# Shaping a minibinder for dihydroneopterin aldolase

A phenylalanine sits in a helix of 7,8-dihydroneopterin aldolase, an enzyme of folate synthesis, offering a greasy ring in a largely polar neighbourhood. Here, an 83-residue minibinder is varied against this target.

Target sequence: MQDKVFIRQLQVNTIIGVFDFEKQAKQPLFFDVDMLTDFAKAAQSDNVDDVVDYAKVSARIIAHCEATQVELLETLAEQLATIILSEFAVSQVILRISKPQAVLEAQTVGIEIMRKKQS

Starting binder: SEKEKMRKLYEYLIFLVDEYVEHGGPHTRRGAKYPLTLMRINDVIEDEEEYRYLQSLADGMTNEEAAEMLREIKAYLEELIRQ

A model of the two together, with the target as the first chain:
């Protein structure tokens, strides 16, 4: 099993959706991110520069959501997975985006994708 | 315009409140928390301490109490529309 850096329930308030009312106001999205990476170098060096920085990844997700308006969670997830794999030392990402209140009877609904860095 | 965008937001929030009051059933208490969240993140409620107080109040409510809170929220939004 490969090591991972993770983020849980990162709240990002953004405009997303297909309906006209969704395009008028921000709604909360919640992100769960697993980033598979190798800890061996960081464990030897004790150097923060040798790890995937979850604070920087979080900030990048927020910045992307603020800069981009898409209609589908699937589109947003694909964009973010590409960003994470290309800009950080991550071999594989598992990304879940949750959209609370989209279904009144459910605590939340959402999507989850897994993407690997191409060799 | 900005005023028209805010009016549409208030109208949507009113619609949402009505849906939760009429159709929330066992979920009405949770439903009261979501309009408050939307109001905060869209700056309808600007005071963070007031927002947190209202959220904590909703946590202790029965579904019937939550429905009354939602009706009070609706009345407030209707007043904002008239301004």
């Amino acid at each position: 099993m490969q090591d991972k850096v993770f983020i849980r329930q990162l709240q990002v308030n953004t405009i997303i959706g297909v309906f006209d009312f969704e395009k008028q106001a921000k709604q909360p999205l919640f992100f769960d991110v697993d980033m598979l990476t190798d800890f061996a170098k960081a464990a030897q060096s004790d150097n923060v520069d040798d790890v995937v920085d979850y604070a920087k990844v979080s900030a990048r997700i927020i910045a992307h959501c603020e800069a981009t308006q898409v209609e589908l969670l699937e589109t947003l997830a694909e964009q973010l997975a590409t960003i994470i794999l290309s800009e950080f030392a991550v071999s594989q990402v598992i990304l879940r985006i949750s959209k609370p209140q989209a279904v009144l009877e459910a605590q939340t609904v959402g999507i989850e994708i897994m993407r690997k860095k191409q060799s | 315009s900005e005023k028209e965008k805010m009016r549409k937001l208030y109208e949507y929030l009113i619609f949402l409140v009505d849906e939760y009051v009429e159709h929330g059933g066992p979920h009405t208490r949770r439903g009261a928390k979501y309009p408050l969240t939307l109001m905060r993140i869209n700056d309808v409620i600007e005071d963070e301490e007031e927002y947190r107080y209202l959220q904590s109040l909703a946590d202790g409510m029965t579904n019937e109490e939550a429905a009354e809170m939602l009706r009070e929220i609706k009345a407030y939004l209707e007043e904002l529309i008239r301004q």

Every structure and outcome here comes from computer prediction, with no assay behind it. Each mutant is made from, and compared with, the best design so far, called the parent sequence. At the outset, the model cannot place the binder on the target with confidence.

## 1. Y12H

Y12H puts a smaller, more polar ring in the binder's first helix, where the tyrosine has no reliable contacts. The mutant is predicted to be the weaker binder. Its placement remains uncertain, so no contact explains the drop.

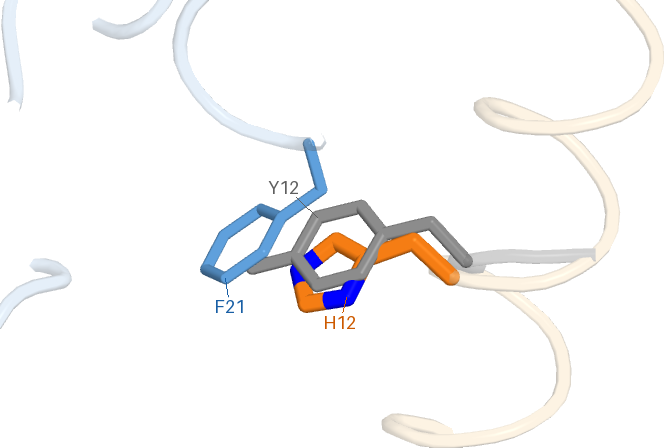
Y12H beside the target's F21, with the old side chain in gray, the new one in orange and target residues in blue. Only one of the repeated predictions is pictured each time, with dashes for its possible hydrogen bonds; some don't hold up in repeat predictions, and the text doesn't count them.

## 2. K5R/Y12K/Y20I

Three first-helix residues change, none with a known partner: one positive charge replaces another, and two tyrosines become lysine and isoleucine. With K5R/Y12K/Y20I, the binder is expected to hold the target less firmly. It still finds no settled position, and the changes cannot be judged separately.

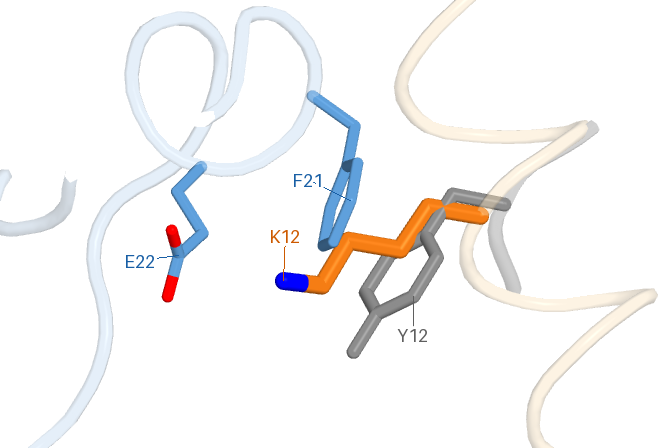
Y12K near the target's F21 and E22.

## 3. R30E/I41M

In the binder's second helix, R30E reverses a charge and I41M makes a branched side chain more flexible. Neither old residue has established contacts. The pair is predicted to make a poorer binder. Docking stays ambiguous, leaving the cause open.

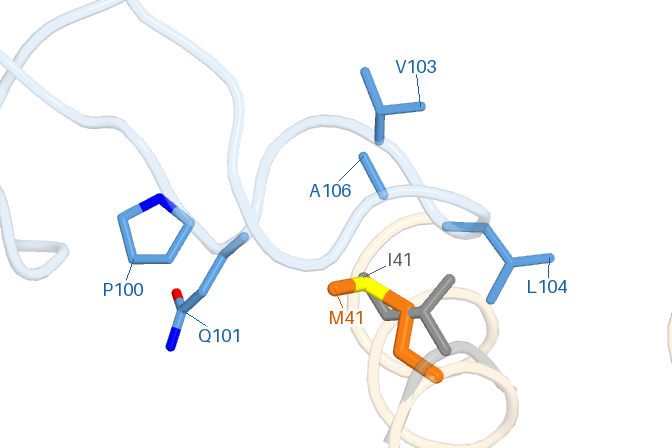
I41M with the target's P100, Q101, V103, L104 and A106, the old binder overlaid on the new pose.

## 4. R30Q/Y34E

These changes remove a positive charge and swap a ring for an acid, at second-helix positions without dependable contacts. Per the model, R30Q/Y34E probably impairs recognition of the target. No trustworthy interface emerges to show why.

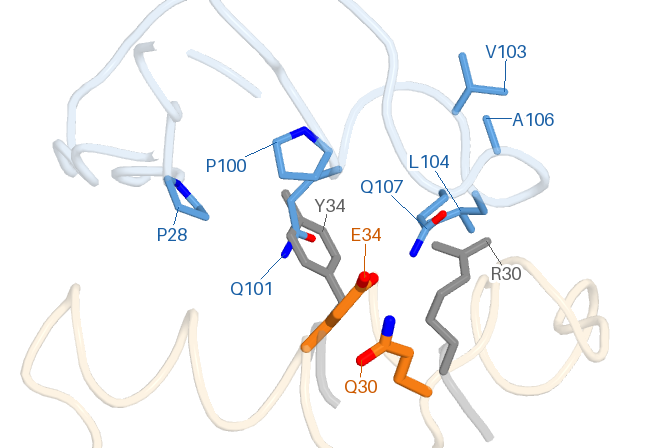
R30Q and Y34E with target residues including P100, Q101 and L104.

## 5. R30L/N42L

Leucine replaces two polar residues of the second helix, neither with a defined partner. The computed verdict is reduced binding. The added hydrophobic surface does not settle the binder anywhere.

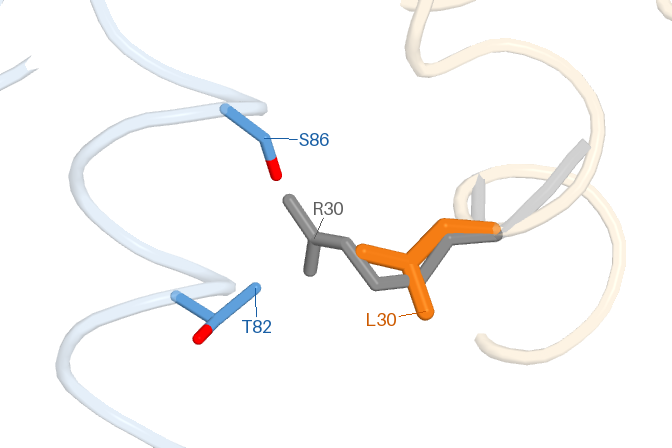
R30L near the target's T82 and S86, the old binder overlaid on the new pose.

## 6. Y12A/H27W/Y34Q

One tyrosine in each helix shrinks, while a histidine in the connecting loop grows to tryptophan. None of the three has reliable contacts in the parent sequence. With these changes, predicted binding appears greatly enhanced, and this mutant becomes the parent sequence.

The binder now docks convincingly. Its A12 nestles against the target's F21 and Q24, W27 lies against the target's L104 and E105, and Q34 meets the target's Q101. Alanine may allow a close approach that tyrosine, histidine and lysine obstruct, while tryptophan offers the target's loop a broad nonpolar face. The changes arrive together, so none can claim the credit.

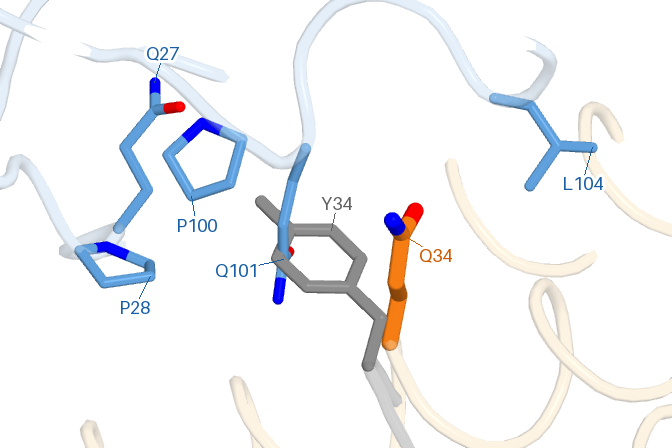
Y34Q among the target's Q27, P28, P100, Q101 and L104.

## 7. L9V/F15L

Both changes shrink hydrophobic residues in the first helix, where L9 touches the target's A25 and F15 rests against its F21. The mutant is the weaker binder in the prediction.

V9 only grazes the target's Q24 and A25, L15 hardly reaches F21, and the binder's A12 loses Q24. The smaller side chains probably leave this patch loosely filled.

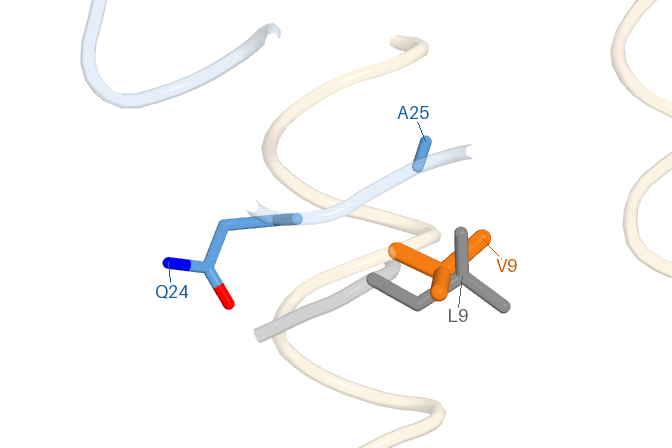
L9V beside the target's Q24 and A25.

## 8. F15R/R30A/Q34V

The binder's F15 leans on the target's F21, and Q34 on its Q101. R30 touches the target's L104 and hydrogen-bonds to the backbone of L104 and A106. With arginine, alanine and valine at positions 15, 30 and 34, the binder is modelled to hold the target far less firmly.

Its position becomes uncertain again. Alanine cannot make arginine's side-chain hydrogen bonds, and disturbing both helices at once may remove too much support.

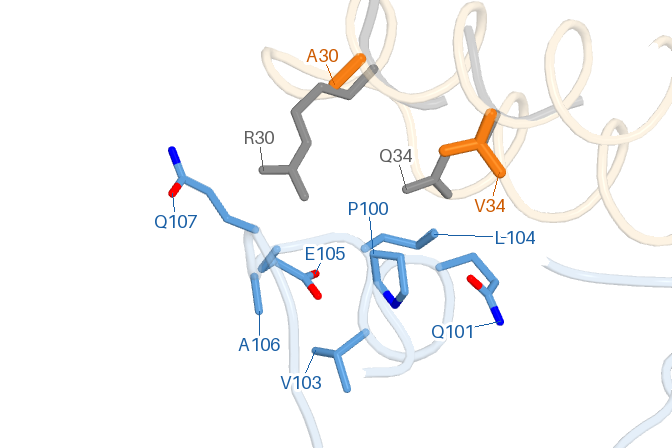
R30A and Q34V along the target's P100, Q101 and V103 through Q107.

## 9. Y20F

Y20F removes only the hydroxyl from a first-helix ring that sits against the target's L104. It is predicted to leave a poorer binder. F20 still touches L104, so the contacts do not explain the loss, though the hydroxyl seems to contribute something.

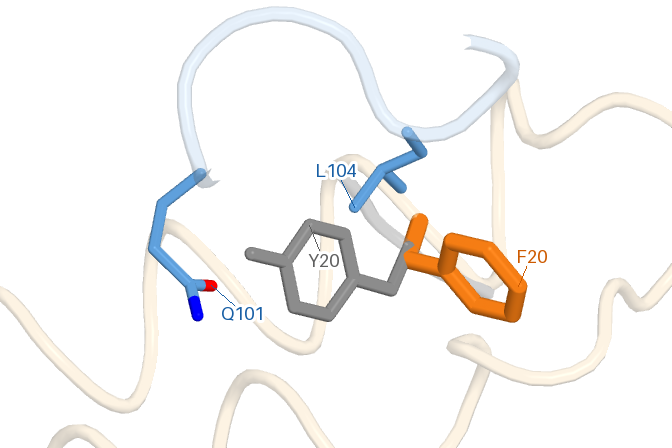
Y20F with the target's Q101 and L104.

## 10. K8H/F15R/Q34Y

The binder's K8, F15 and Q34 touch the target's Q24, F21 and Q101, respectively. Per the model, replacing them with histidine, arginine and tyrosine impairs recognition severely.

H8 and R15 keep their partners, but Y34 makes no lasting contact. The binder's L38 also loses Q101, while I41 gains the target's Q27. The restored tyrosine may fit poorly beside Q101, and a charge may suit F21 less than a ring does, but neither effect is isolated.

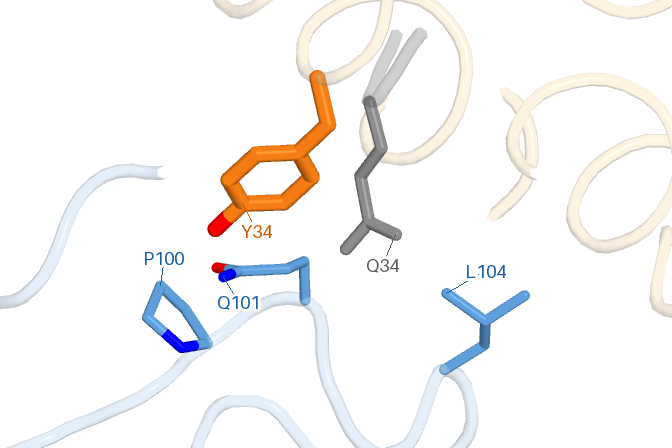
Q34Y near the target's P100, Q101 and L104.

## 11. L38F

L38F enlarges a second-helix residue lodged against the target's Q27 and Q101. The predicted verdict is reduced binding.

F38 keeps both partners and adds the target's P28. The binder's W27 gains a hydrogen bond to the L104 backbone and I41 reaches the target's Q27, but L16 loses F21. The ring may shift the binder at the first helix's expense; extra contacts need not mean a better fit.

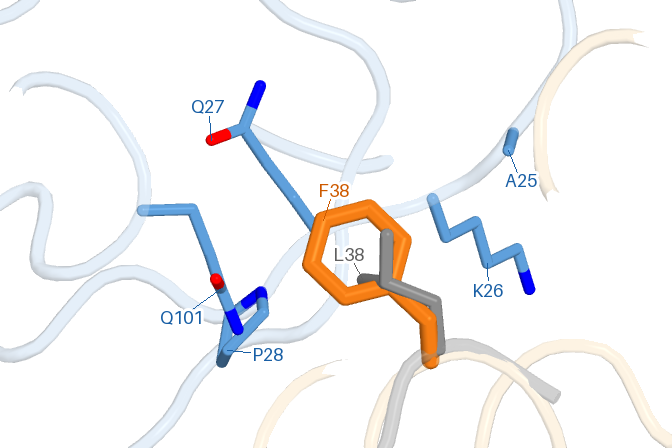
L38F among the target's A25, K26, Q27, P28 and Q101.

## 12. T37A

T37A trims a second-helix threonine that just brushes the target's Q101. Modelled binding appears essentially unaffected, and the parent sequence stays. A37 makes the same faint contact, suggesting that threonine adds little here.

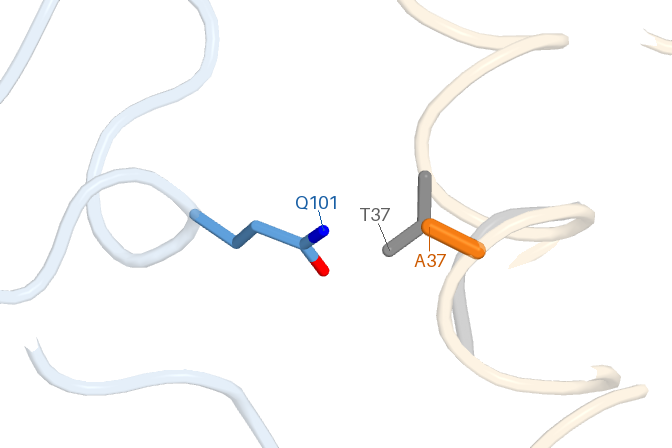
T37A next to the target's Q101.

## 13. K8D/F15W/L38Y

K8D reverses a charge beside the target's Q24, F15W enlarges the ring against its F21, and L38Y adds bulk against its Q27 and Q101. The mutant is computed to be the weaker binder.

All those contacts survive. Y38 also reaches the target's A25 and K26, and the binder's R30 gains a hydrogen bond to the Q107 backbone. Nothing in these contacts explains the decline, although it echoes the result with phenylalanine at 38.

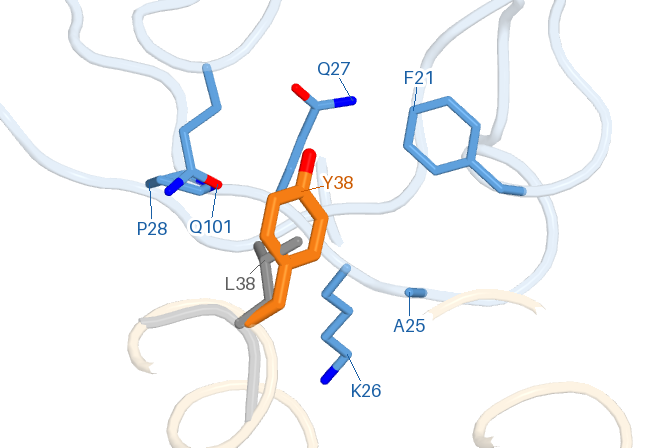
L38Y with the target's F21, A25 through P28, and Q101.

## 14. T37E

T37E puts a longer, acidic side chain where threonine only skims the target's Q101. The binder is predicted to hold the target more firmly, and T37E joins the parent sequence.

E37 hydrogen-bonds to Q101. Glutamate's carboxylate is a good acceptor for a glutamine amide, and it probably spans a gap that threonine and alanine cannot.

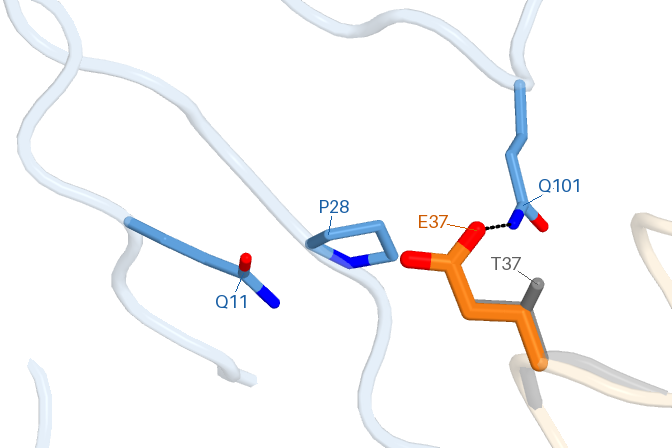
T37E with the target's Q11, P28 and Q101.

## 15. F15R/Y20F

Two first-helix rings change: F15, against the target's F21, and Y20, against its L104. The pair is predicted to leave a much poorer binder.

Both new residues keep those partners. The binder's W27 loses L104, while R30 gains a hydrogen bond to the target's P100 backbone. Y20F alone cost less in the earlier parent sequence, and every mutant carrying F15R has fallen steeply. This suggests that arginine is a poor neighbour for F21, though it is never tested alone.

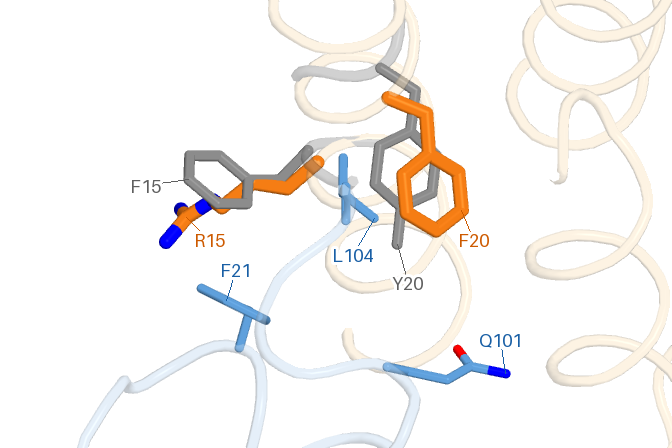
F15R and Y20F with the target's F21, Q101 and L104.

## 16. L38K

L38K brings a flexible, charged side chain to leucine's place against the target's Q27 and Q101. Per the model, it probably impairs recognition.

K38 touches Q101 and hydrogen-bonds to it, but gives up Q27. Taken with the aromatic variants, this suggests that leucine's compact, nonpolar shape is worth more here than added bulk or another hydrogen bond.

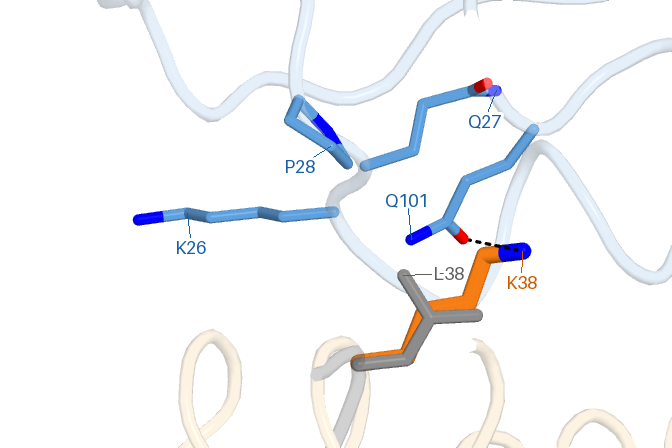
L38K beside the target's K26, Q27, P28 and Q101.

## 17. V17A/R30K

V17A trims a first-helix residue with no persistent target contact. R30K shortens a side chain that, in this parent sequence, touches the target's Q107 and hydrogen-bonds to the backbone of A106 and Q107. The computed verdict is improved binding, and both changes are kept.

K30 lies against the target's L104 and bonds to the backbone of L104 and A106, as arginine did before T37E. Lysine's amine may suit those carbonyls better. A17 has no steady contact either, but could act indirectly, so the gain belongs to the pair.

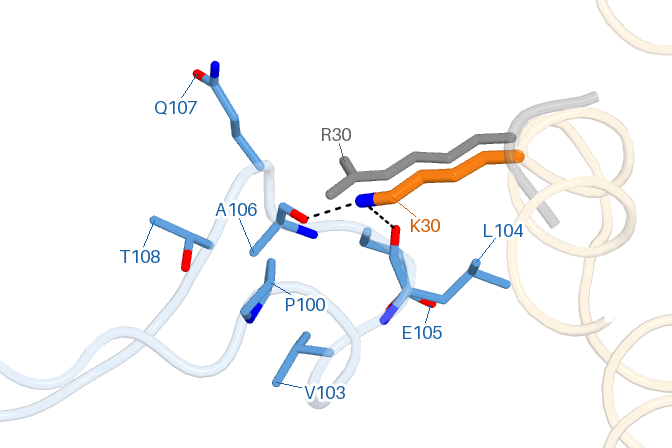
R30K along the target's P100 and V103 through T108.

## What this target wants

The best design carries Y12A/V17A/H27W/R30K/Y34Q/T37E. It has a confidently modelled interface and is predicted to bind far better than the start.

Final binder: SEKEKMRKLYEALIFLADEYVEHGGPWTRKGAKQPLELMRINDVIEDEEEYRYLQSLADGMTNEEAAEMLREIKAYLEELIRQ

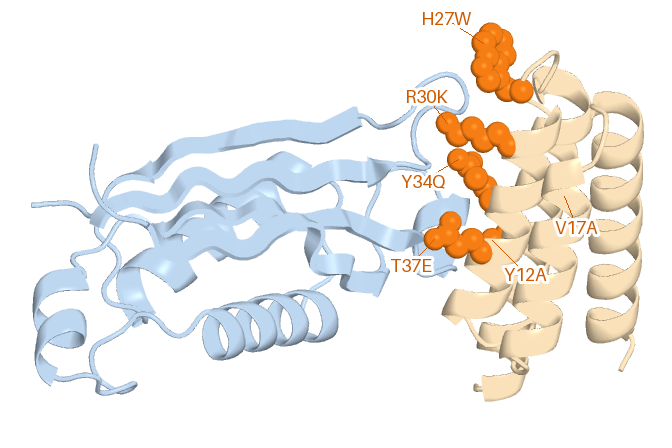
The final complex, with the target in pale blue, the binder in pale orange and side chains that differ from the start as orange spheres.

Around the target's F21, Q24 and A25, the predictions favor a snug, mostly nonpolar first helix: small A12 among L9, F15 and L16, with K8 alongside Q24. Mutants that shrink positions 9 and 15 together, or put arginine or tryptophan at 15, fare worse, although each involves several changes.

At the target's loop around L104, they favor the aromatic Y20, hydroxyl included, and W27, plus a positively charged hydrogen-bond donor at 30 for the backbone. The best design uses lysine.

The target's Q101 is best served by polar partners, Q34 and especially the hydrogen-bonding E37, together with L38, which also touches the target's Q27. The predictions discourage rings or lysine at 38 and, less directly, tyrosine at 34. The binder's I41 and N42 complete the interface, I41 against the target's N13, K26 and P28, and N42 against A25 and K26 with a hydrogen bond to the K26 backbone. Neither is varied once the binder docks, so their preferences remain open.